# Side-chain changes in a minibinder for a baseplate J-like protein

The target is a baseplate protein J-like domain-containing protein from Pseudomonadota.

Target sequence: MGQLTPQGYVAERLDAILARLEAGLRRIYGEDIDLSPDSPDGQAIGLFAQGLADINELGAVIYRAMDPDYAGGKWLEQRVAYAGLRRRGSRYSRMPSVILLGTPHRTIPAGVVVSDPRRVRWLLLTDVTLNDAGAGRGDFRSEERGNFKNAIDTQLRIETIVNGWETATTFAETEVGEPEELDPELRTRFARSRARAAQNSADGIEAKIGELPDVRDVLCLENFTSVTDENGLPPHSINVIVDGGDADAIAQIIFDNKTAGTDMLGDVERMAFDGKGRPRRVWFDRTKIIDCAAYIEVKRNRGVEGVDEEGIKKAIAAYSIAMGDDVKLSRLFTPINTVAGFSVDVLKIGFVGDQLVSHNLPIGVRERARFLAEDIEVIVL

Starting minibinder sequence: MTKEERQEEVYELFRDNLESLRELFADFGEGGGEFFESVFSEEAFEELNAIFFRVYRYLVDKDR

Modelled complex:
Amino acid sequence: MGQLTPQGYVAERLDAILARLEAGLRRIYGEDIDLSPDSPDGQAIGLFAQGLADINELGAVIYRAMDPDYAGGKWLEQRVAYAGLRRRGSRYSRMPSVILLGTPHRTIPAGVVVSDPRRVRWLLLTDVTLNDAGAGRGDFRSEERGNFKNAIDTQLRIETIVNGWETATTFAETEVGEPEELDPELRTRFARSRARAAQNSADGIEAKIGELPDVRDVLCLENFTSVTDENGLPPHSINVIVDGGDADAIAQIIFDNKTAGTDMLGDVERMAFDGKGRPRRVWFDRTKIIDCAAYIEVKRNRGVEGVDEEGIKKAIAAYSIAMGDDVKLSRLFTPINTVAGFSVDVLKIGFVGDQLVSHNLPIGVRERARFLAEDIEVIVL
Amino acid sequence: MTKEERQEEVYELFRDNLESLRELFADFGEGGGEFFESVFSEEAFEELNAIFFRVYRYLVDKDR
């Protein structure tokens, strides 16, 4: 049967469906059953298989129509409508208060045509009767929808001959129209709308999960682009990484706050429930804790009886490093120096089990470094 | 295999295909929402069910 995979929709074809039904019927009724296309039994399973194949093909059409990068025309309009966007319609341009001169008291009827220097045609919207001085004003609209503009004091060519009408000259600034929004323009507006919604959604997911009991840290990565990003996120996906908290509560928050049509990356699978109580699968990750070790040589200051070694260990262990942040050697001096009475001669750090070094430790985007007091060695020289 | 066992196996063979289709629609629901539900309405599924029952009854009622 057709399947929606991370790489896209895979439709099952009629021949595969038929083969499966034929194999099943041969298992049930024996190998001798006549399932040829001309047989009654073959025609019966063919009717059912064709119905399934038609729905599988309709699934492929719908899948493409939902992808804003490939959808066009009405399909694109329907896809973006679920995000609250509509294609901008076309409008006529207007030239208000065009000055008309001619024979006094002549009426210039609505619908007469003038052309501008670019050969754009304009229609008079209402009848204009020239006054005692042979002057009147009329509003014109462009014959076609679009962005057409004439400067003030532009002479227009009279295309519809009206006895007694001599000139038409623009007086006011053109009220420009617009052509209909094209598919590329609509896609760009949709992409901007999604980028803003995705940023707000990520912040909301992080805040709400952070309020759950026993959550120590949370990060929501987003990729709203059409290519895999630097953090390994597939196109149009999110990856929520959480340290602590109840997995079912986390999943419900992710589902309730993610943007529609967004994929979810992660090794932890849970069920959330939509507004109708239907179960929905949610994926996220747990933070990988990276235990770090420290080795510190200190010299006691003159006049000090001793060094508070346990205080140094507690200061380092209490130092908080955010998820995805490298362990920075220079930053560790801040907590160390909250303890008085010594100077630091040597500071080395490393992953537990590795050789200790005098440089920063790299930490992955989904990882969080931690120091435990048992992994900290203090030597007083 | 008894007649009743064969009838049940034919039913399951065909019903498993319909259940797979319902799972496909559930997968589309997250991406399509109301648009998807308007295209794959309950009436459309009832048409497929009608085809299923006609084919099933034909197959199991035939003397074999």
């Amino acid at each position: 049967m057709g399947q929606l995979t991370p790489q896209g929709y895979v439709a099952e074809r009629l021949d595969a469906i038929l083969a499966r039904l034929e194999a099943g019927l041969r298992r049930i009724y024996g190998e001798d059953i006549d399932l040829s296309p001309d047989s009654p039994d073959g025609q019966a399973i063919g009717l059912f298989a064709q119905g399934l194949a038609d729905i599988n093909e309709l699934g492929a059409v719908i899948y493409r129509a939902m992808d804003p990068d490939y959808a066009g025309g009405k399909w694109l309009e329907q896809r973006v409508a679920y995000a609250g966007l509509r294609r901008r319609g076309s409008r006529y341009s207007r030239m208000p208060s065009v000055i008309l001169l001619g024979t006094p008291h002549r009426t210039i009827p609505a619908g007469v045509v003038v052309s501008d220097p670019r050969r754009v045609r304009w229609l008079l919207l209402t009848d204009v009767t020239l006054n005692d001085a042979g002057a009147g004003r009329g509003d014109f609209r462009s014959e076609e929808r679009g962005n057409f503009k004439n400067a003030i004091d532009t002479q227009l060519r009279i295309e519809t001959i009206v006895n007694g009408w001599e000139t038409a000259t623009t007086f006011a600034e053109t009220e420009v129209g617009e052509p209909e929004e094209l598919d590329p323009e609509l896609r760009t507006r949709f992409a901007r709308s999604r980028a803003r919604a995705a940023q707000n959604s990520a912040d909301g997911i992080e805040a709400k999960i952070g309020e759950l009991p026993d959550v120590r840290d949370v990060l929501c990565l987003e990729n709203f682009t059409s290519v895999t990003d630097e953090n390994g996120l597939p196109p149009h996906s999110i990856n929520v990484i959480v340290d602590g908290g109840d997995a079912d509560a986390i999943a419900q928050i992710i589902f309730d706050n993610k943007t529609a049509g967004t994929d979810m990356l992660g090794d932890v699978e849970r069920m959330a429930f939509d507004g109708k109580g239907r179960p929905r699968r949610v994926w996220f990750d747990r933070t990988k804790i990276i235990d770090c070790a420290a080795y510190i040589e200190v010299k006691r200051n003159r006049g000090v009886e001793g060094v508070d070694e346990e205080g140094i260990k507690k200061a380092i262990a209490a130092y908080s490093i955010a998820m995805g942040d490298d362990v920075k050697l220079s930053r560790l001096f801040t907590p160390i120096n909250t303890v008085a009475g010594f100077s630091v001669d040597v500071l080395k750090i490393g992953f537990v089990g590795d050789q200790l070094v005098s440089h920063n430790l790299p930490i992955g985007v989904r990882e969080r470094a931690r120091f435990l007091a048992e992994d900290i060695e203090v030597i007083v020289l | 295999m008894t007649k009743e066992e064969r009838q049940e196996e034919v039913y399951e063979l065909f019903r498993d295909n319909l259940e797979s289709l319902r799972e496909l629609f559930a997968d589309f629901g997250e991406g399509g929402g109301e648009f998807f539900e308007s295209v794959f309405s309950e009436e459309a599924f009832e048409e497929l069910n009608a085809i299923f029952f006609r084919v099933y009854r034909y197959l199991v009622d035939k003397d074999r």

All structures and binding outcomes described here are computed predictions, not measurements.

## Candidate 1: F to M at position 14

The starting design is the first reference, the design against which a candidate is judged. Its F14, in helix 1, rests against target F48, and this candidate replaces the aromatic ring with methionine.

Predicted affinity rises sharply, and the candidate becomes the reference. M14 still meets target F48, which now also touches binder V55, while binder F35 loses contact with target W75 and Q78. Since position 14 keeps the same partner, the contacts do not fully explain so large a gain. A flexible hydrophobic chain may fit beside target F48 more easily than a rigid ring.

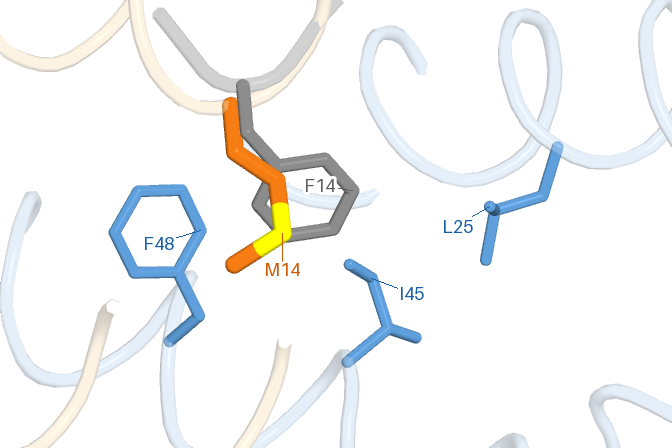
F to M at binder position 14, with the old side chain in gray, the new one in orange and target L25, I45 and F48 in blue. Dashes in these pictures mark polar contacts in a single prediction; some don't hold up in repeat predictions, and the text doesn't count them.

## Candidate 2: E to D at position 30

Binder E30, near the end of helix 1, lies against target A260. Aspartate keeps its negative charge on a side chain one carbon shorter.

Predicted affinity is essentially unchanged, so the reference keeps E30. D30 forms a salt bridge with target K258, and binder F35 gains a contact with target Q78 and a backbone hydrogen bond to target Y82. Polar groups must shed water to pair up, a cost that may cancel the benefit here.

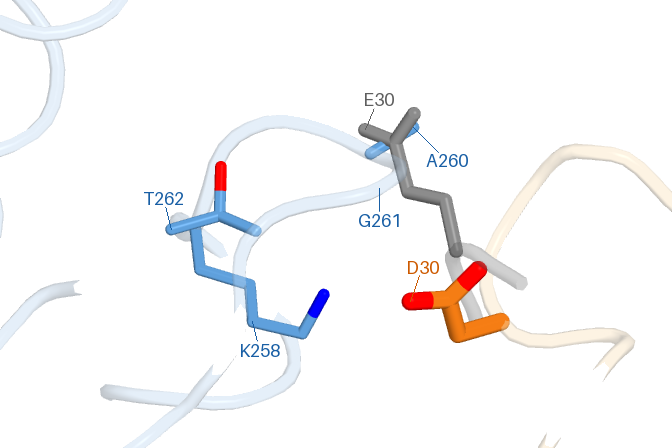
E to D at binder position 30, shown with target K258, A260, G261 and T262.

## Candidate 3: N to D at position 17

In the middle of helix 1, binder N17 hydrogen-bonds to target R20 and touches target L21. Aspartate has nearly the same shape but carries a negative charge.

This candidate is expected to be a stronger binder and takes over as the reference. D17 makes a salt bridge with target R20 and lies against target M1 and L52. Elsewhere, binder L21 reaches target M1, and binder F35 meets target A65 and W75. The likely reason for the gain is that an existing polar pairing acquires charge attraction without needing extra room.

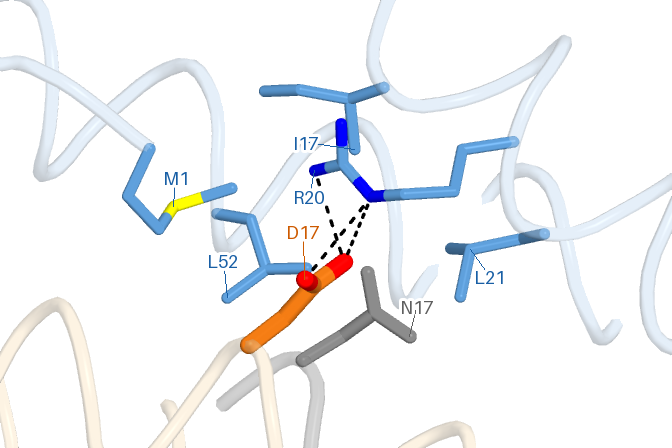
N to D at binder position 17, among target M1, I17, R20, L21 and L52.

## Candidate 4: I to L at position 51

Binder I51, in helix 3, sits against target L47 and F48. Leucine moves the side chain's branch one carbon farther from the backbone.

The change makes little difference to predicted affinity and is not kept. L51 has the same partners, while binder L21 gains target N56 and binder F35 loses target W75. This nonpolar patch seems to accept either shape.

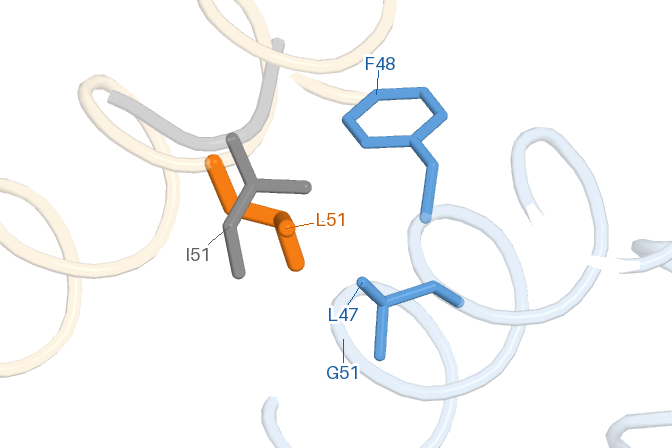
I to L at binder position 51, beside target L47, F48 and G51.

## Candidate 5: D to Q at position 27

Binder D27, in helix 1, has no consistent contact with the target. Glutamine is longer and uncharged.

Predicted affinity holds level, and the reference stands. Q27 only grazes target L4, and binder F35 again loses target W75. The position probably lies too far toward the edge of the interface for either residue to contribute much.

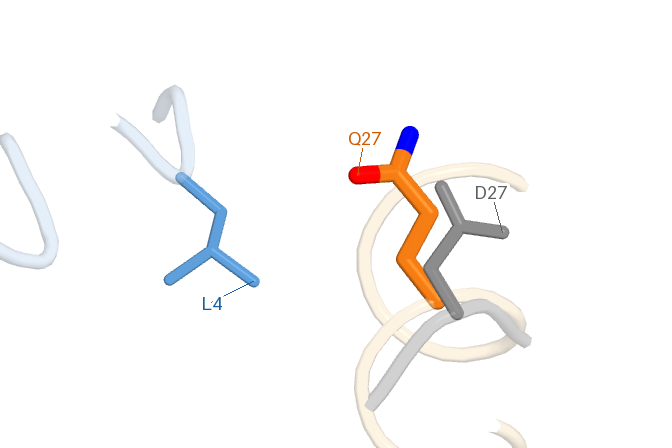
D to Q at binder position 27 near target L4, with the old binder superimposed on the new pose.

## Candidate 6: L to F at position 59

In helix 3, binder L59 touches target L25 and makes a backbone hydrogen bond with target Y29. Phenylalanine offers a larger hydrophobic surface.

The candidate is expected to bind about as strongly as the reference, so L59 stays. F59 spreads across target L25, Y29, D41, A44 and I45. Binder Y58 gains a hydrogen bond to the backbone of target D41, and binder K62 meets target Y29. However, binder R64 loses both its contact with target Y29 and its salt bridge with target D41. These gains and losses may offset each other.

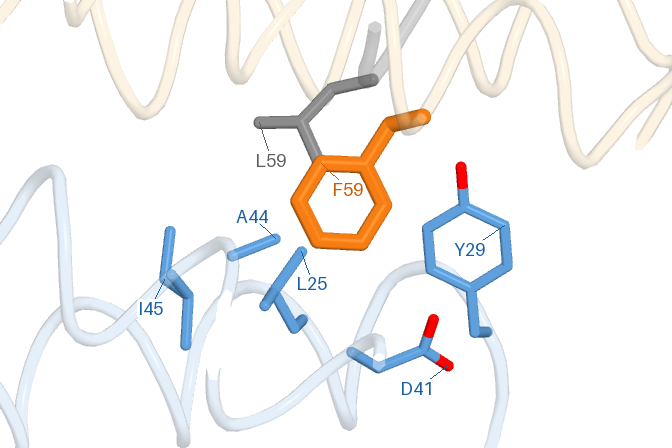
L to F at binder position 59, with target L25, Y29, D41, A44 and I45.

## Candidate 7: F to V at position 45

Binder F45, in helix 3, leans on target I55. Valine is also hydrophobic, but much smaller.

Predicted affinity falls steeply, and the change is dropped. V45 has no lasting contact with the target, and nothing is gained elsewhere. Valine is probably too short to reach target I55. Its weaker preference for helices could add to the penalty.

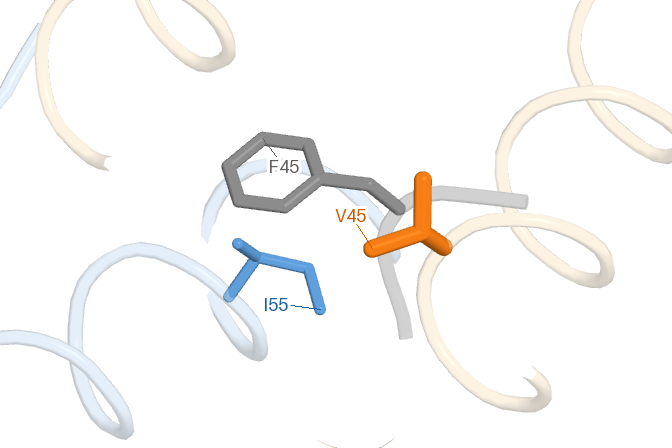
F to V at binder position 45, shown with target I55.

## Candidate 8: L to K at position 48

One turn farther along helix 3, binder L48 nestles against target F48, G51 and L52. Lysine substitutes a long chain with a positively charged tip.

The result is expected to be a much weaker binder, so the reference retains L48. K48 makes no sustained contact with the target. The disturbance also spreads: binder L21, F35 and F40 lose target L52, Y82 and I62, respectively. New contacts from binder F28 to target I62 and from binder Y58 to the backbone of target D41 do not compensate. This nonpolar site offers no partner for a charge, so lysine likely stays hydrated and gives up the packing that leucine supplies.

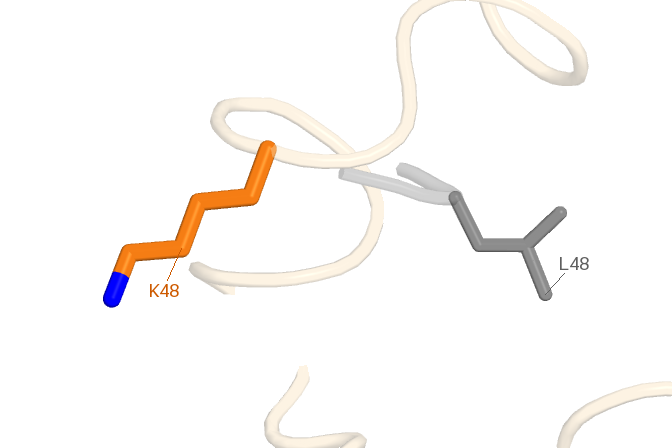
L to K at binder position 48, with the old binder superimposed on the new pose and no target residue near enough to draw.

## Candidate 9: F to I at position 25

The ring of binder F25, in helix 1, lies over target I55 and G59. Isoleucine is smaller and branches close to the backbone.

Predicted affinity falls, and F25 remains in the reference. I25 no longer engages the target reliably. Because glycine has no side chain, target G59 probably leaves a hollow that phenylalanine can reach into and isoleucine cannot.

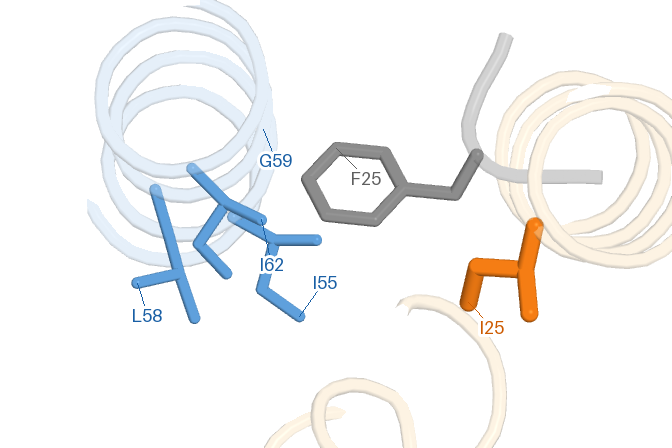
F to I at binder position 25, with target I55, L58, G59 and I62.

## Candidate 10: F to L at position 28 and G to M at position 31

Both changes lie toward the end of helix 1. Binder F28 touches target L4, Y9, G59 and Y63, whereas binder G31 only brushes target M66.

With the pair in place, predicted affinity rises, and both changes enter the reference. L28 keeps the ring's partners, and M31 settles against target L4, Y63 and M66. Binder E30 gains a salt bridge with target R281, and binder L21 and F36 reach target N56 and M66, respectively, although binder F35 loses target W75. Methionine plausibly fills space that glycine leaves empty, but neither change is tested alone, so the credit belongs to the pair.

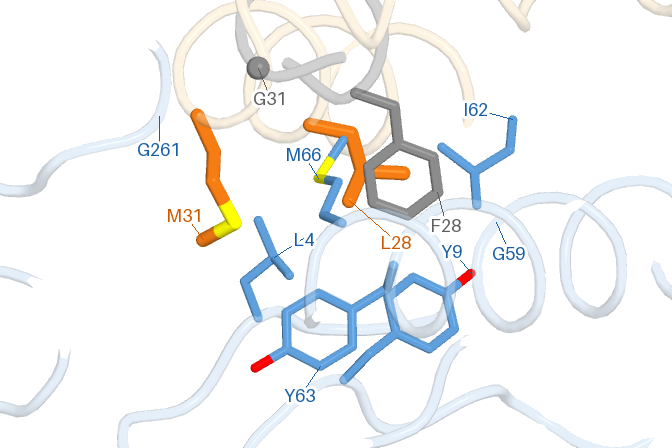
F to L at binder position 28 and G to M at position 31, with target L4, Y9, G59, I62, Y63, M66 and G261.

## Candidate 11: E to F at position 9

Early in helix 1, binder E9 forms a salt bridge with target R27 and touches target I28. Phenylalanine exchanges the charge for an aromatic ring.

There is no clear shift in predicted affinity, and E9 stays. F9 keeps the contact with target I28 but cannot form the salt bridge. Either that bridge is worth little, or the ring's hydrophobic contact may make up for it.

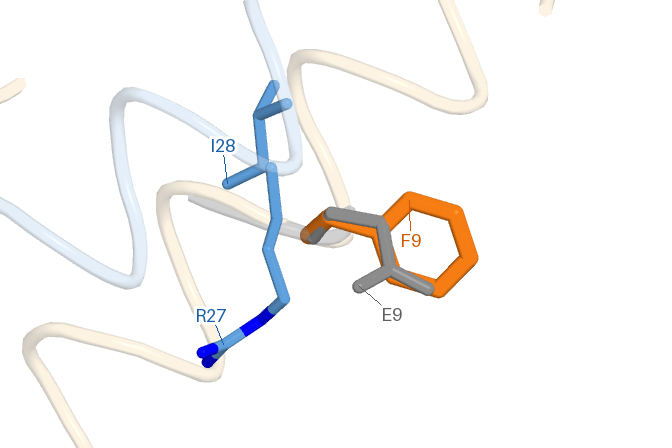
E to F at binder position 9, beside target R27 and I28.

## Candidate 12: R to N at position 6

Binder R6, also in helix 1, lies along target I28 and Y29 and hydrogen-bonds to the backbone of I28. Asparagine is shorter and neutral.

This candidate is expected to be neither a stronger nor a weaker binder and is set aside. N6 touches both target residues without the hydrogen bond. The salt bridge from binder E30 to target R281 also disappears, as does the backbone hydrogen bond between binder L59 and target Y29. These polar links appear to be dispensable.

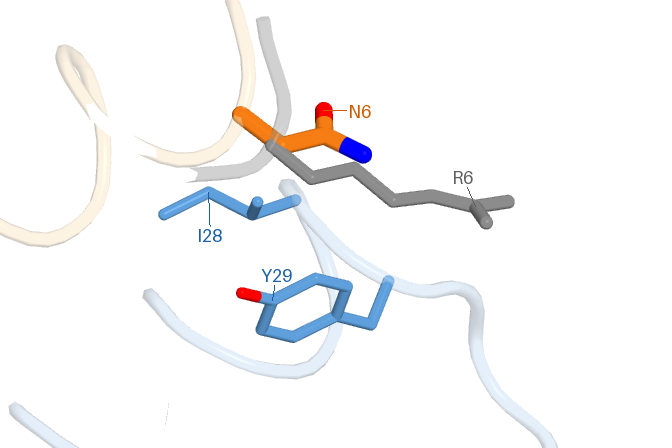
R to N at binder position 6, next to target I28 and Y29.

## Candidate 13: S to G at position 20 and E to L at position 34

Binder S20, in helix 1, touches target M1. Binder E34, in helix 2, rests against target Y82 and hydrogen-bonds to it. The changes remove the first side chain and make the second nonpolar.

Predicted affinity stays about where it is, and neither change is carried forward. G20 only skims target M1, and L34 meets target Y82 without a hydrogen bond. The backbones of binder M31 and target G261 become hydrogen-bonded, and binder L48 gains target I55. The two changes may each be neutral, or their effects may cancel.

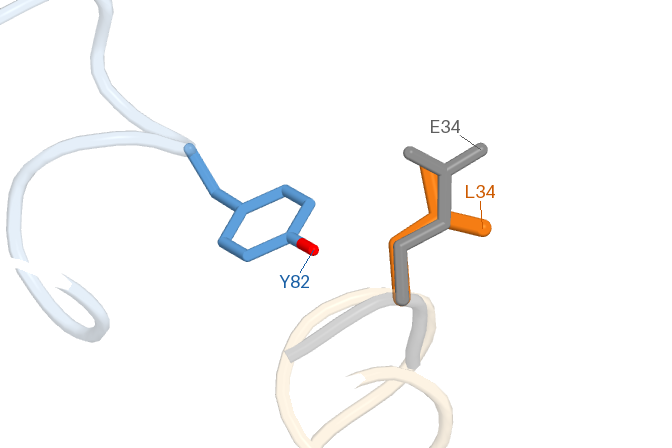
E to L at binder position 34 beside target Y82, with the old binder superimposed on the new pose.

## The resulting design

The best design is candidate 10, which carries F to M at position 14, N to D at position 17, F to L at position 28 and G to M at position 31. It is expected to be a much stronger binder than the starting design, and its interface is predicted with confidence.

Final sequence: MTKEERQEEVYELMRDDLESLRELFADLGEMGGEFFESVFSEEAFEELNAIFFRVYRYLVDKDR

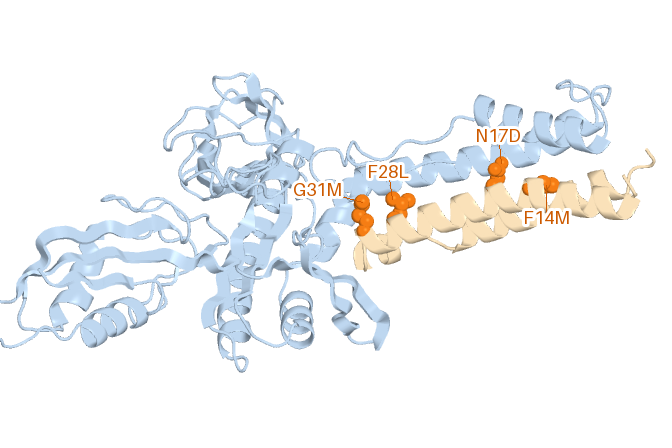
The whole final complex, with the target in pale blue, the binder in pale orange and side chains that differ from the start as orange spheres.

## What the target asks of a binder

The predictions favor a broad hydrophobic face laid along the target helix that bears F48, L52, I55 and G59. On the binder, they favor large rings at positions 25 and 45, leucine at 48, and flexible methionine over phenylalanine at 14. Leucine at 28 together with methionine at 31 suits the patch around target L4, Y63 and M66, while binder position 51 accepts isoleucine or leucine.

The charge with the clearest predicted benefit is aspartate at binder position 17, opposite target R20. The changes tried at binder positions 6, 9, 27, 30 and 59, and jointly at 20 and 34, leave predicted affinity about level, even when they add contacts. The changes to avoid, according to the predictions, are shrinking binder F25 or F45 to a smaller branched residue and placing a charge such as lysine's in the nonpolar site held by binder L48.